Designing a nanobody against anti-sigma F factor antagonist

The target is the anti-sigma F factor antagonist from Bacillota, with this sequence: MEIVMKRAGSTLLVRMAGELDHHAVSGLRDKIDSKITLDNLKNVIFNFGGVDFMDSSGLGMVLGRYKLVSAQGGKVLACSLRPRVQRVFDLSGLQAKIPVFLSEQEALKNV

The starting nanobody, numbered sequentially along its chain, is: QVQLQESGGGLVQPGGSLRLSCAASGTILSIILLGWYRQAPGKERELVASIFSNGGTLYAESVEGRFTISRDNVKNTLYLQMNSLKPEDTAMYYCRDFDDDSWGQGTQVTVSS

Structure prediction before any mutation:
């Protein structure tokens, strides 16, 4: 699992590649939360472009950031979902809370 | 902060059934994802099953068809119905609120002949 975080204005871009499972999310929650707090960031975009598989632990990491960011009036968005991850979003109905876009640039237009 | 407390564990013979409960100290209506983990001695905790607020469920392959997760938003309780139990199901079972990354204290399940 590779994770790259970049800032675009008040938005944190979290680019992920590999499998988003229990091992991959270890420590990632704290890194994202720290970056949001220290840099006073408002929004988060999760880029799933390299993610082939996500389990409930990966989803929990995403949901925790949704709750954190939403409590501060910000948005969490997702982009570039591959079919397996899209299926998890469909099953969960998560698109109602986390809008999904085809690309990172489209997601950025909606912050 | 919702506190979670598991119950319903025990000793059971192979092929038997148990129903685990996880009582929450407050409403679970706003909790999007709840689930059960288990940990056998000397092993890492592993996901057993999870359930979304919309009723969608996910199961580990090792338990699919035998275990059923459910949630009762009126009683603020998460359940795990475990059927056709095997010795390899022996573990401490924990409920988890994935939204807040909170855990219960655990309830022991022992399956032995």
């Amino acid at each position: 699992m590779e994770i790259v975080m970049k800032r675009a204005g008040s938005t944190l871009l979290v680019r992920m590649a590999g499998e988003l499972d229990h091992h991959a999310v270890s420590g990632l929650r704290d890194k994202i939360d720290s970056k949001i707090t220290l840099d006073n960031l408002k929004n988060v975009i999760f880029n799933f472009g390299g993610v082939d598989f996500m389990d409930s632990s990966g989803l929990g990491m995403v949901l925790g950031r949704y709750k954190l960011v939403s409590a501060q009036g910000g948005k969490v968005l997702a982009c570039s979902l591959r079919p397996r991850v899209q299926r998890v979003f469909d099953l969960s109905g998560l698109q109602a809370k986390i809008p999904v876009f085809l690309s990172e640039q489209e997601a950025l237009k909606n912050v | 902060q919702v506190q979670l407390q598991e119950s319903g564990g025990g000793l059971v013979q192979p092929g038997g059934s148990l129903r685990l409960s996880c009582a929450a100290s407050g409403t679970i209506l706003s909790i999007i994802l709840l689930g059960w983990y288990r940990q056998a001695p000397g092993k890492e905790r592993e996901l057993v099953a999870s359930i979304f607020s919309n009723g969608g469920t996910l199961y580990a392959e090792s338990v699919e068809g035998r275990f059923t997760i459910s949630r009762d938003n009126v009683k603020n309780t998460l359940y795990l119905q475990m059927n056709s139990l095997k010795p390899e199901d022996t573990a401490m079972y924990y409920c988890r609120d994935f939204d807040d990354d909170s855990w219960g204290q655990g309830t022991q399940v022992t399956v032995s002949s």

All structures and binding outcomes here are computed predictions, and none has been checked by experiment.

What happens when the binder takes I to L at position 32 and F to Y at position 52? The pair is predicted to weaken binding. In the starting design, I32 in CDR1 rests against the target's L63 and K97, while F52 in CDR2 lies on the target's L59, L91 and S92. The variant cannot be placed reliably on the target, so neither swap can be singled out, and both are dropped.

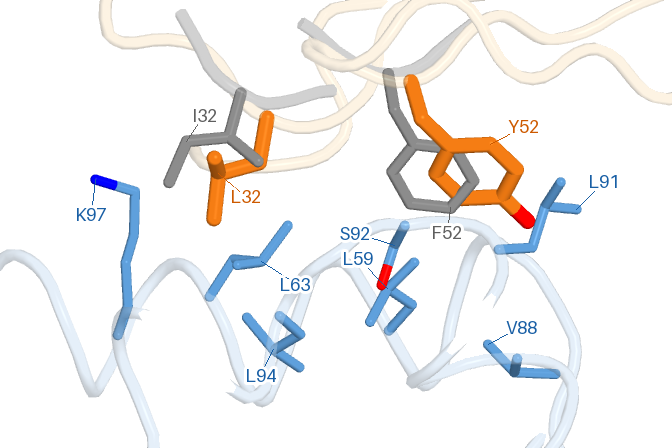
I to L at position 32 and F to Y at position 52 near target L59, L63, L91, S92 and K97, with old side chains gray, new ones orange and target residues blue. These views use one predicted model apiece and draw its polar contacts as dashes; the text counts only contacts that most of the models share.

How does F to Y at position 52 fare alone? It is predicted to impair binding, and again no dependable binding arrangement emerges. Tyrosine keeps the ring but adds a hydroxyl, which may be awkward to accommodate beside the target's nonpolar L59 and L91. The binder keeps F52.

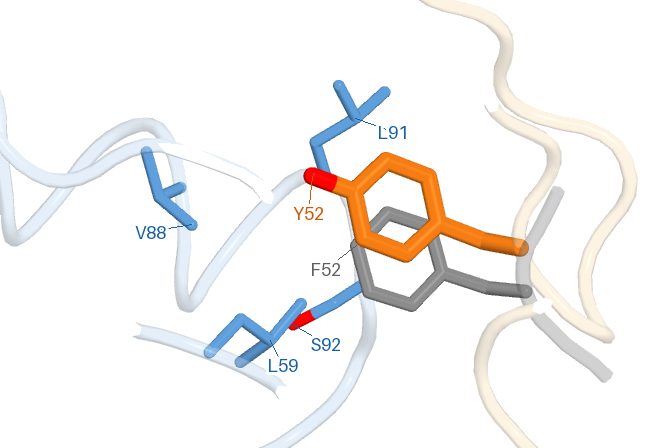
F to Y at position 52, with target L59, V88, L91 and S92.

What about I to W at position 32? This variant is expected to be a weaker binder than the start. A broad indole ring replaces the compact side chain that meets the target's L63 and K97. Where that ring would sit is uncertain, so the contacts give no explanation, and the swap is not kept.

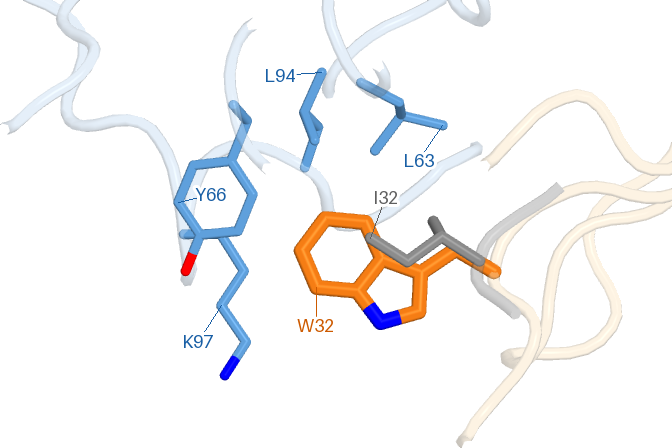
I to W at position 32, with target L63, Y66, L94 and K97.

What comes of S to Y at position 30 together with D to G at position 100? The swaps are predicted to be harmless, with no clear gain. The binder's S30 in CDR1 and D100 in CDR3 each only graze the target's K67. Afterward, Y30 forms a hydrogen bond to K67 through its backbone, and G100 has no lasting contact. Both positions appear peripheral in this design, and neither swap is carried forward.

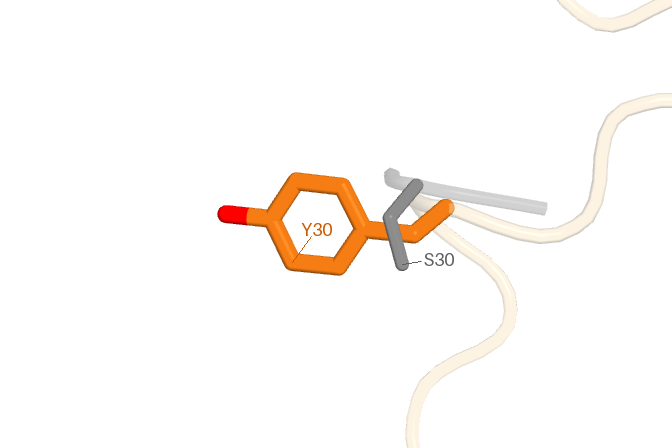
S to Y at position 30, with no target residue near enough to be drawn.

What does D to P at position 99 do? Predicted binding stays about the same. D99 in CDR3 lies against the target's K67 and forms a salt bridge with it, whereas proline gives up the charge and leans on the target's L63. The binder's D100 takes over the salt bridge, and the backbone of its F98 gains a hydrogen bond to the target's R29, but its F52 loses touch with the target's L91. These gains and losses may roughly cancel. The start remains the best design so far.

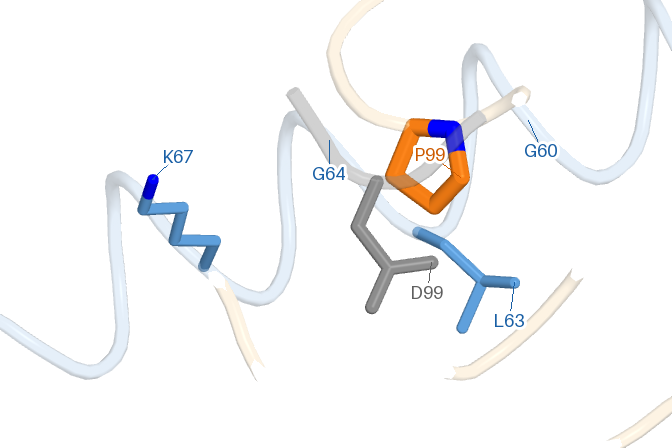
D to P at position 99, with target G60, L63, G64 and K67.

How does the binder respond to F to I at position 52 with R to D at position 96? The combination is predicted to be harmful. Isoleucine removes the aromatic ring from the target's L59, L91 and S92. R96 in CDR3 sits close to the target's R29, another positive charge, so an aspartate might seem a better partner. The variant has no trustworthy placement, however, and the effect of reversing the charge cannot be separated from that of losing the ring. Neither swap is kept.

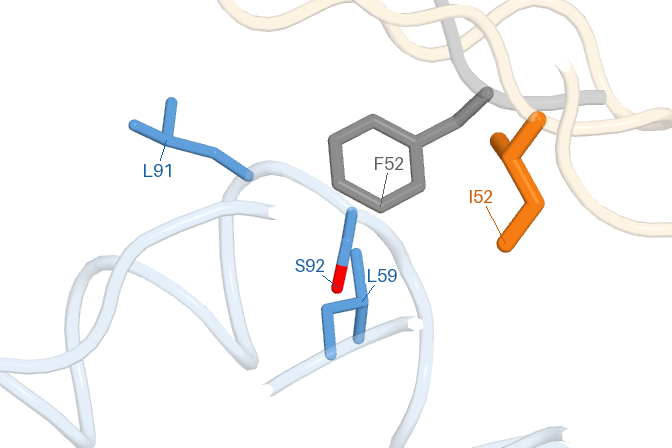
F to I at position 52, with target L59, L91 and S92.

What is the effect of D to E at position 100? It is predicted to be harmless but brings no benefit. Glutamate carries the same negative charge on a longer side chain, yet it only brushes the target's K67, just as aspartate does. The extra reach adds no firm contact, and D100 stays.

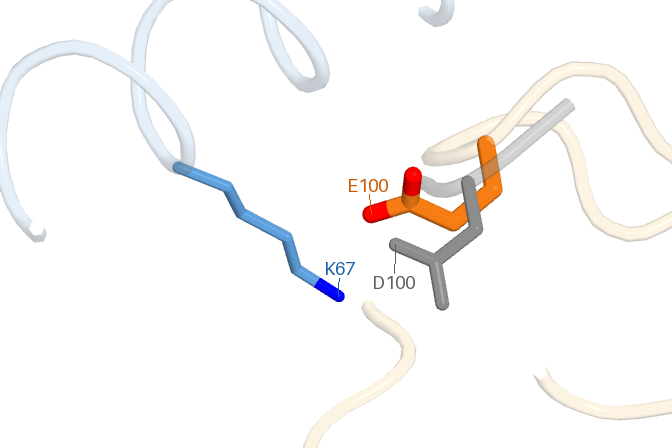
D to E at position 100, with target K67.

How does I to V at position 32 turn out? The swap is predicted to weaken binding. Valine is one carbon smaller than the isoleucine that touches the target's L63 and K97. It might cover that surface less well, but the modelled complex is too uncertain to show this. The binder keeps I32.

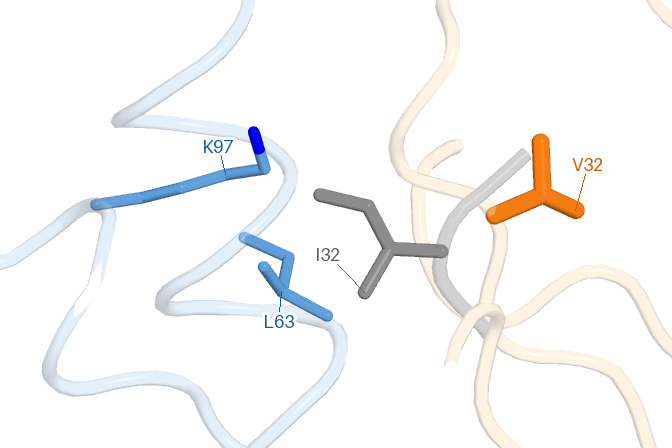
I to V at position 32, with target L63 and K97.

What follows from L to I at position 58? The variant is expected to bind about as well as the start. L58 in CDR2 rests on the target's L91, while isoleucine, which branches closer to the backbone, makes only a glancing contact with the target's S56. The contact with L91 therefore seems dispensable here, at least with another nonpolar side chain in place. The swap is not adopted.

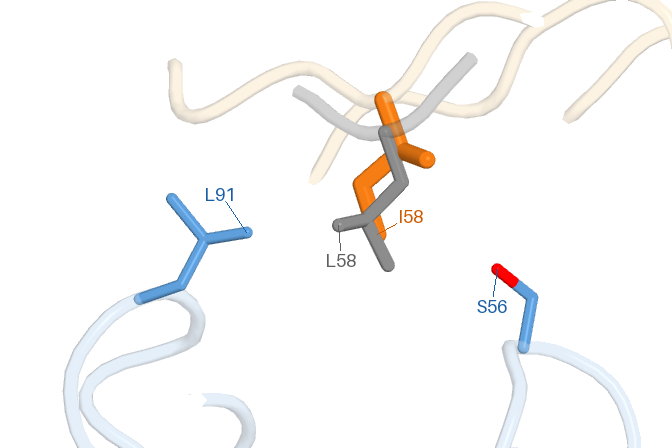
L to I at position 58, with target S56 and L91.

What happens with F to E at position 98 plus D to P at position 99? Together they are predicted to strengthen binding greatly. The binder's F98 lies against the target's S56 and S57, whereas E98 makes a backbone hydrogen bond to the target's R29. P99 again trades the salt bridge with the target's K67 for nonpolar contact with L63. The framework also engages differently, with the binder's Y37 settling against the target's H22, E44 against H23 and L47 against D55. The binder's Y37 loses its hydrogen bond to the target's S57, and its D101 loses the salt bridge with R29.

Since proline alone makes little predicted difference, the swap at position 98 appears necessary for the gain, although it may need the proline beside it. The backbone bond to R29 is unlikely to be the whole reason, because it also forms with proline alone. Removing the bulky ring may let the framework sit more snugly. This variant becomes the best design so far, and both swaps are carried forward.

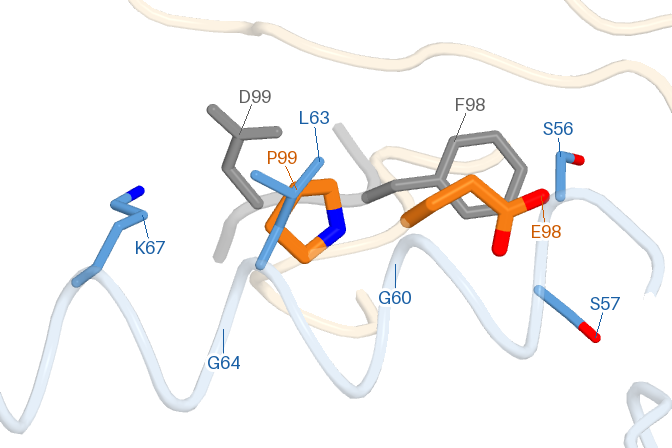
F to E at position 98 and D to P at position 99, with target S56, S57, G60, L63, G64 and K67.

On this design, what do S to F at position 50 and P to I at position 99 do? They are predicted to impair binding severely. The binder's small S50 in CDR2 forms a hydrogen bond with the target's S56, which a phenylalanine side chain cannot do. Isoleucine could in principle still meet the target's L63, but it lacks proline's restraint on the loop. With no reliable structure for the complex, the loss cannot be assigned to either swap, and both are discarded.

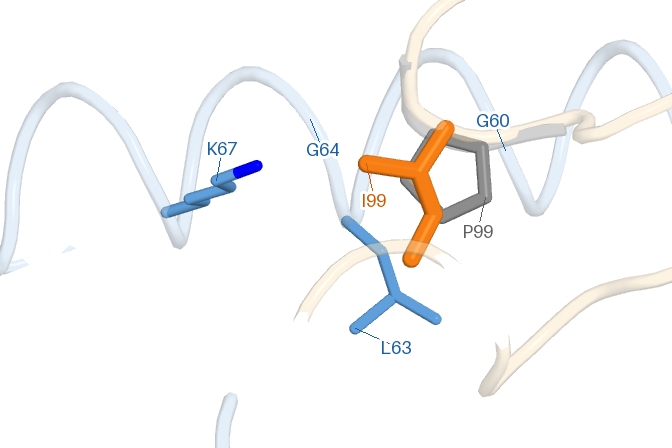
P to I at position 99, with target G60, L63, G64 and K67.

How do F to Y at position 52 and L to N at position 58 fare together? The variant is expected to be a much weaker binder than the best design so far. The binder's F52 now touches the target's L59 and S92, and tyrosine keeps those contacts while also reaching L91. Polar N58, though, loses leucine's hold on the target's L91, and the binder's N54 loses its hydrogen bond to the backbone of the target's S92. Added polarity around this leucine-rich patch may be the trouble, but each swap's share is unknown. Neither is kept.

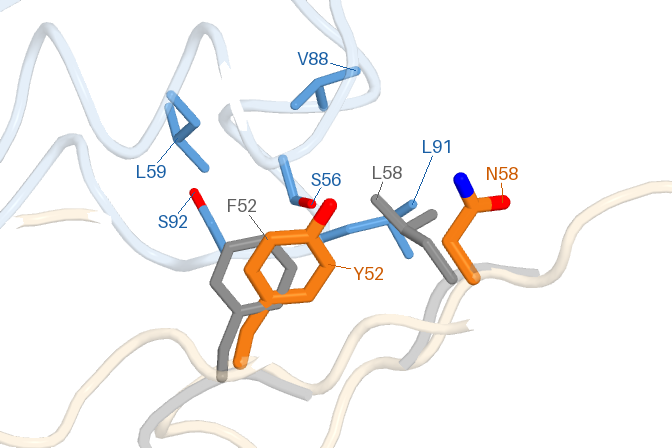
F to Y at position 52 and L to N at position 58, with target S56, L59, V88, L91 and S92.

What about S to R at position 50? It is predicted to be very harmful, and the binder no longer finds a well-defined seat on the target. Serine makes its hydrogen bond to the target's S56 at close range. Arginine can donate hydrogen bonds too, but is probably far too long for this space. S50 stays.

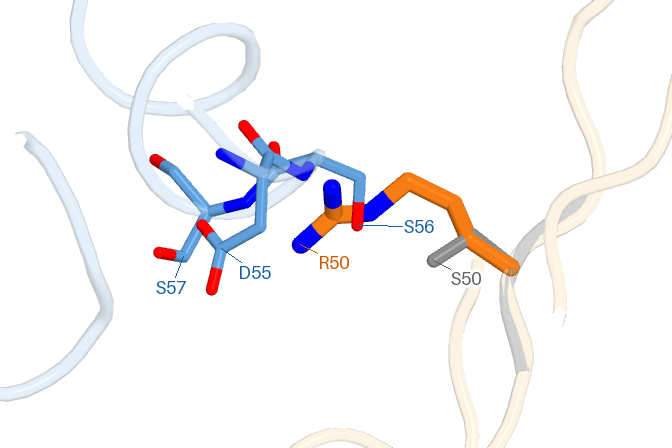
S to R at position 50, with the variant laid onto the earlier design's pose beside target D55, S56 and S57.

What does I to W at position 32 do now that the binder carries E98 and P99? Here it is predicted to be harmless. Tryptophan keeps isoleucine's contacts with the target's L63 and K97 and extends to Y66 and K67, though the wider footprint brings no predicted advantage. The same swap is predicted to hurt the starting design, so tolerance at this position seems to depend on the rest of the interface. I32 is retained.

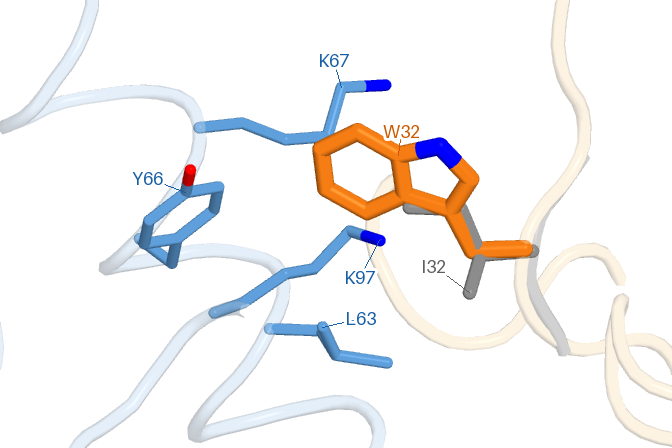
I to W at position 32, with target L63, Y66, K67 and K97.

What comes of S to K at position 50? A large weakening of binding is predicted. A long, charged side chain replaces the serine bonded to the target's S56, and the complex cannot be modelled with confidence. Phenylalanine, arginine and lysine are all much bigger than serine, which points to crowding as a likely shared cause. The swap is dropped.

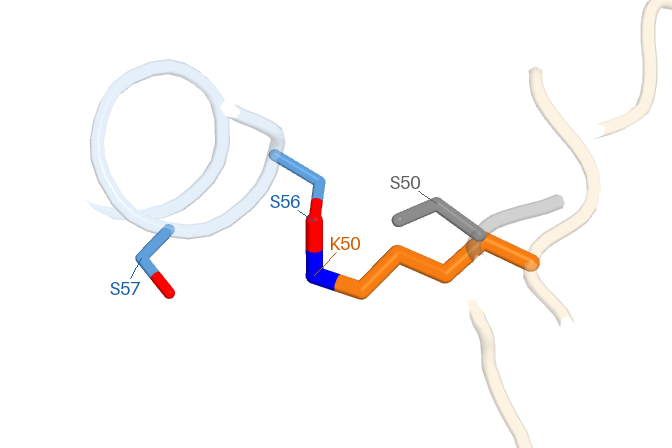
S to K at position 50, with target S56 and S57.

How does the design respond to N to Y at position 54 with P to N at position 99? The pair is predicted to impair binding sharply. The binder's N54 in CDR2 uses its amide to hydrogen bond with the backbone of the target's L91 and S92, a geometry that tyrosine is unlikely to reproduce. Asparagine at position 99 puts a more flexible, polar residue where proline meets the target's L63. The variant's placement is unresolved, so either swap or both could be responsible, and neither is kept.

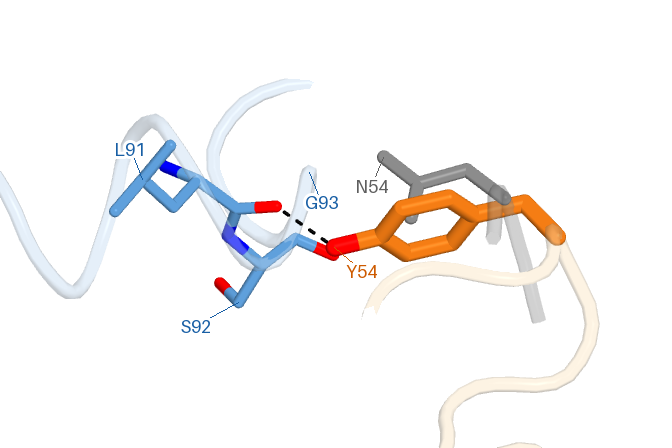
N to Y at position 54, with target L91, S92 and G93.

What is the effect of F to I at position 52 with N to L at position 54? This variant is expected to be a far weaker binder. I52 keeps the ring's contacts with the target's L59 and S92 and adds L91. L54, however, has no polar group to bond with the backbone of the target's L91 and S92, and makes no lasting contact. The binder's L33 also comes away from the target's L63, and its W103 from H22. Losing the amide's anchoring is a plausible cause, though the swap at position 52 may contribute. Both are discarded.

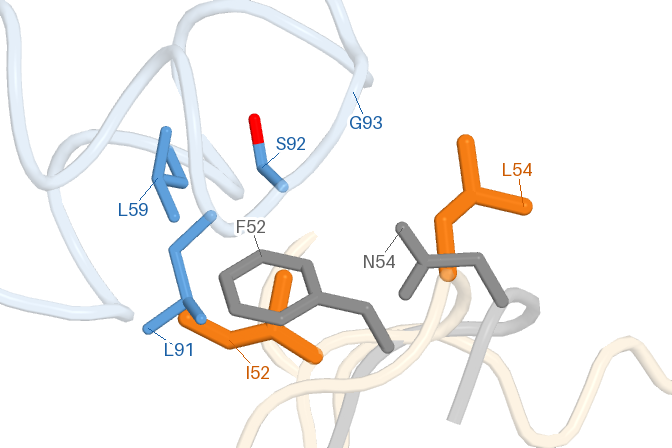
F to I at position 52 and N to L at position 54, with target L59, L91, S92 and G93.

What does L to A at position 29 do? It is predicted to improve binding. Neither leucine nor alanine at this CDR1 position of the binder stays in touch with the target, so the contacts do not explain the gain. An indirect effect on the shape of the loop is possible. The swap is kept.

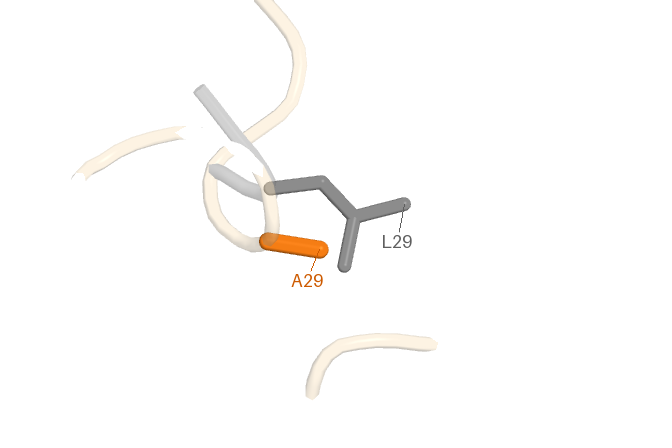
L to A at position 29, with no target residue near enough to be drawn.

The best design overall carries L to A at position 29, F to E at position 98 and D to P at position 99. It is expected to be a much stronger binder than the start, with moderate confidence in its modelled interface. Its sequence is: QVQLQESGGGLVQPGGSLRLSCAASGTIASIILLGWYRQAPGKERELVASIFSNGGTLYAESVEGRFTISRDNVKNTLYLQMNSLKPEDTAMYYCRDEPDDSWGQGTQVTVSS

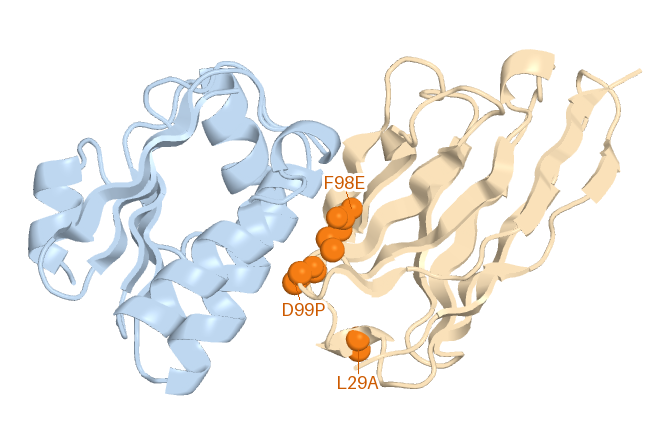
The whole final complex, with the target pale blue, the binder pale orange and the side chains that differ from the start as orange spheres.

What does this target want from a binder? The predictions favor nonpolar cover for its helical leucines L59, L63 and L91, supplied by the binder's I32, L33, F52, L58 and P99. They also favor compact polar side chains beside that patch: the binder's S50 for the target's S56, and N54 for the backbone of L91 and S92. In CDR3 they favor E98 together with P99, whose backbones bond to the target's R29, while the acidic D100 pairs with the target's K67. The framework completes the modelled interface, with Y37 and W103 against the target's H22, E44 and R45 bonded to H23, and L47 against D55, although no variant tests these positions.

The predictions argue against large side chains at binder position 50 and tyrosine at position 52. Replacing F52 with isoleucine, or giving up L58 for a polar residue, or losing N54 or P99, also looks risky, though those swaps appear only in pairs. More contact does not always mean stronger predicted binding, as tryptophan at position 32 shows, and a position that stays clear of the target, such as the binder's 29, can still matter.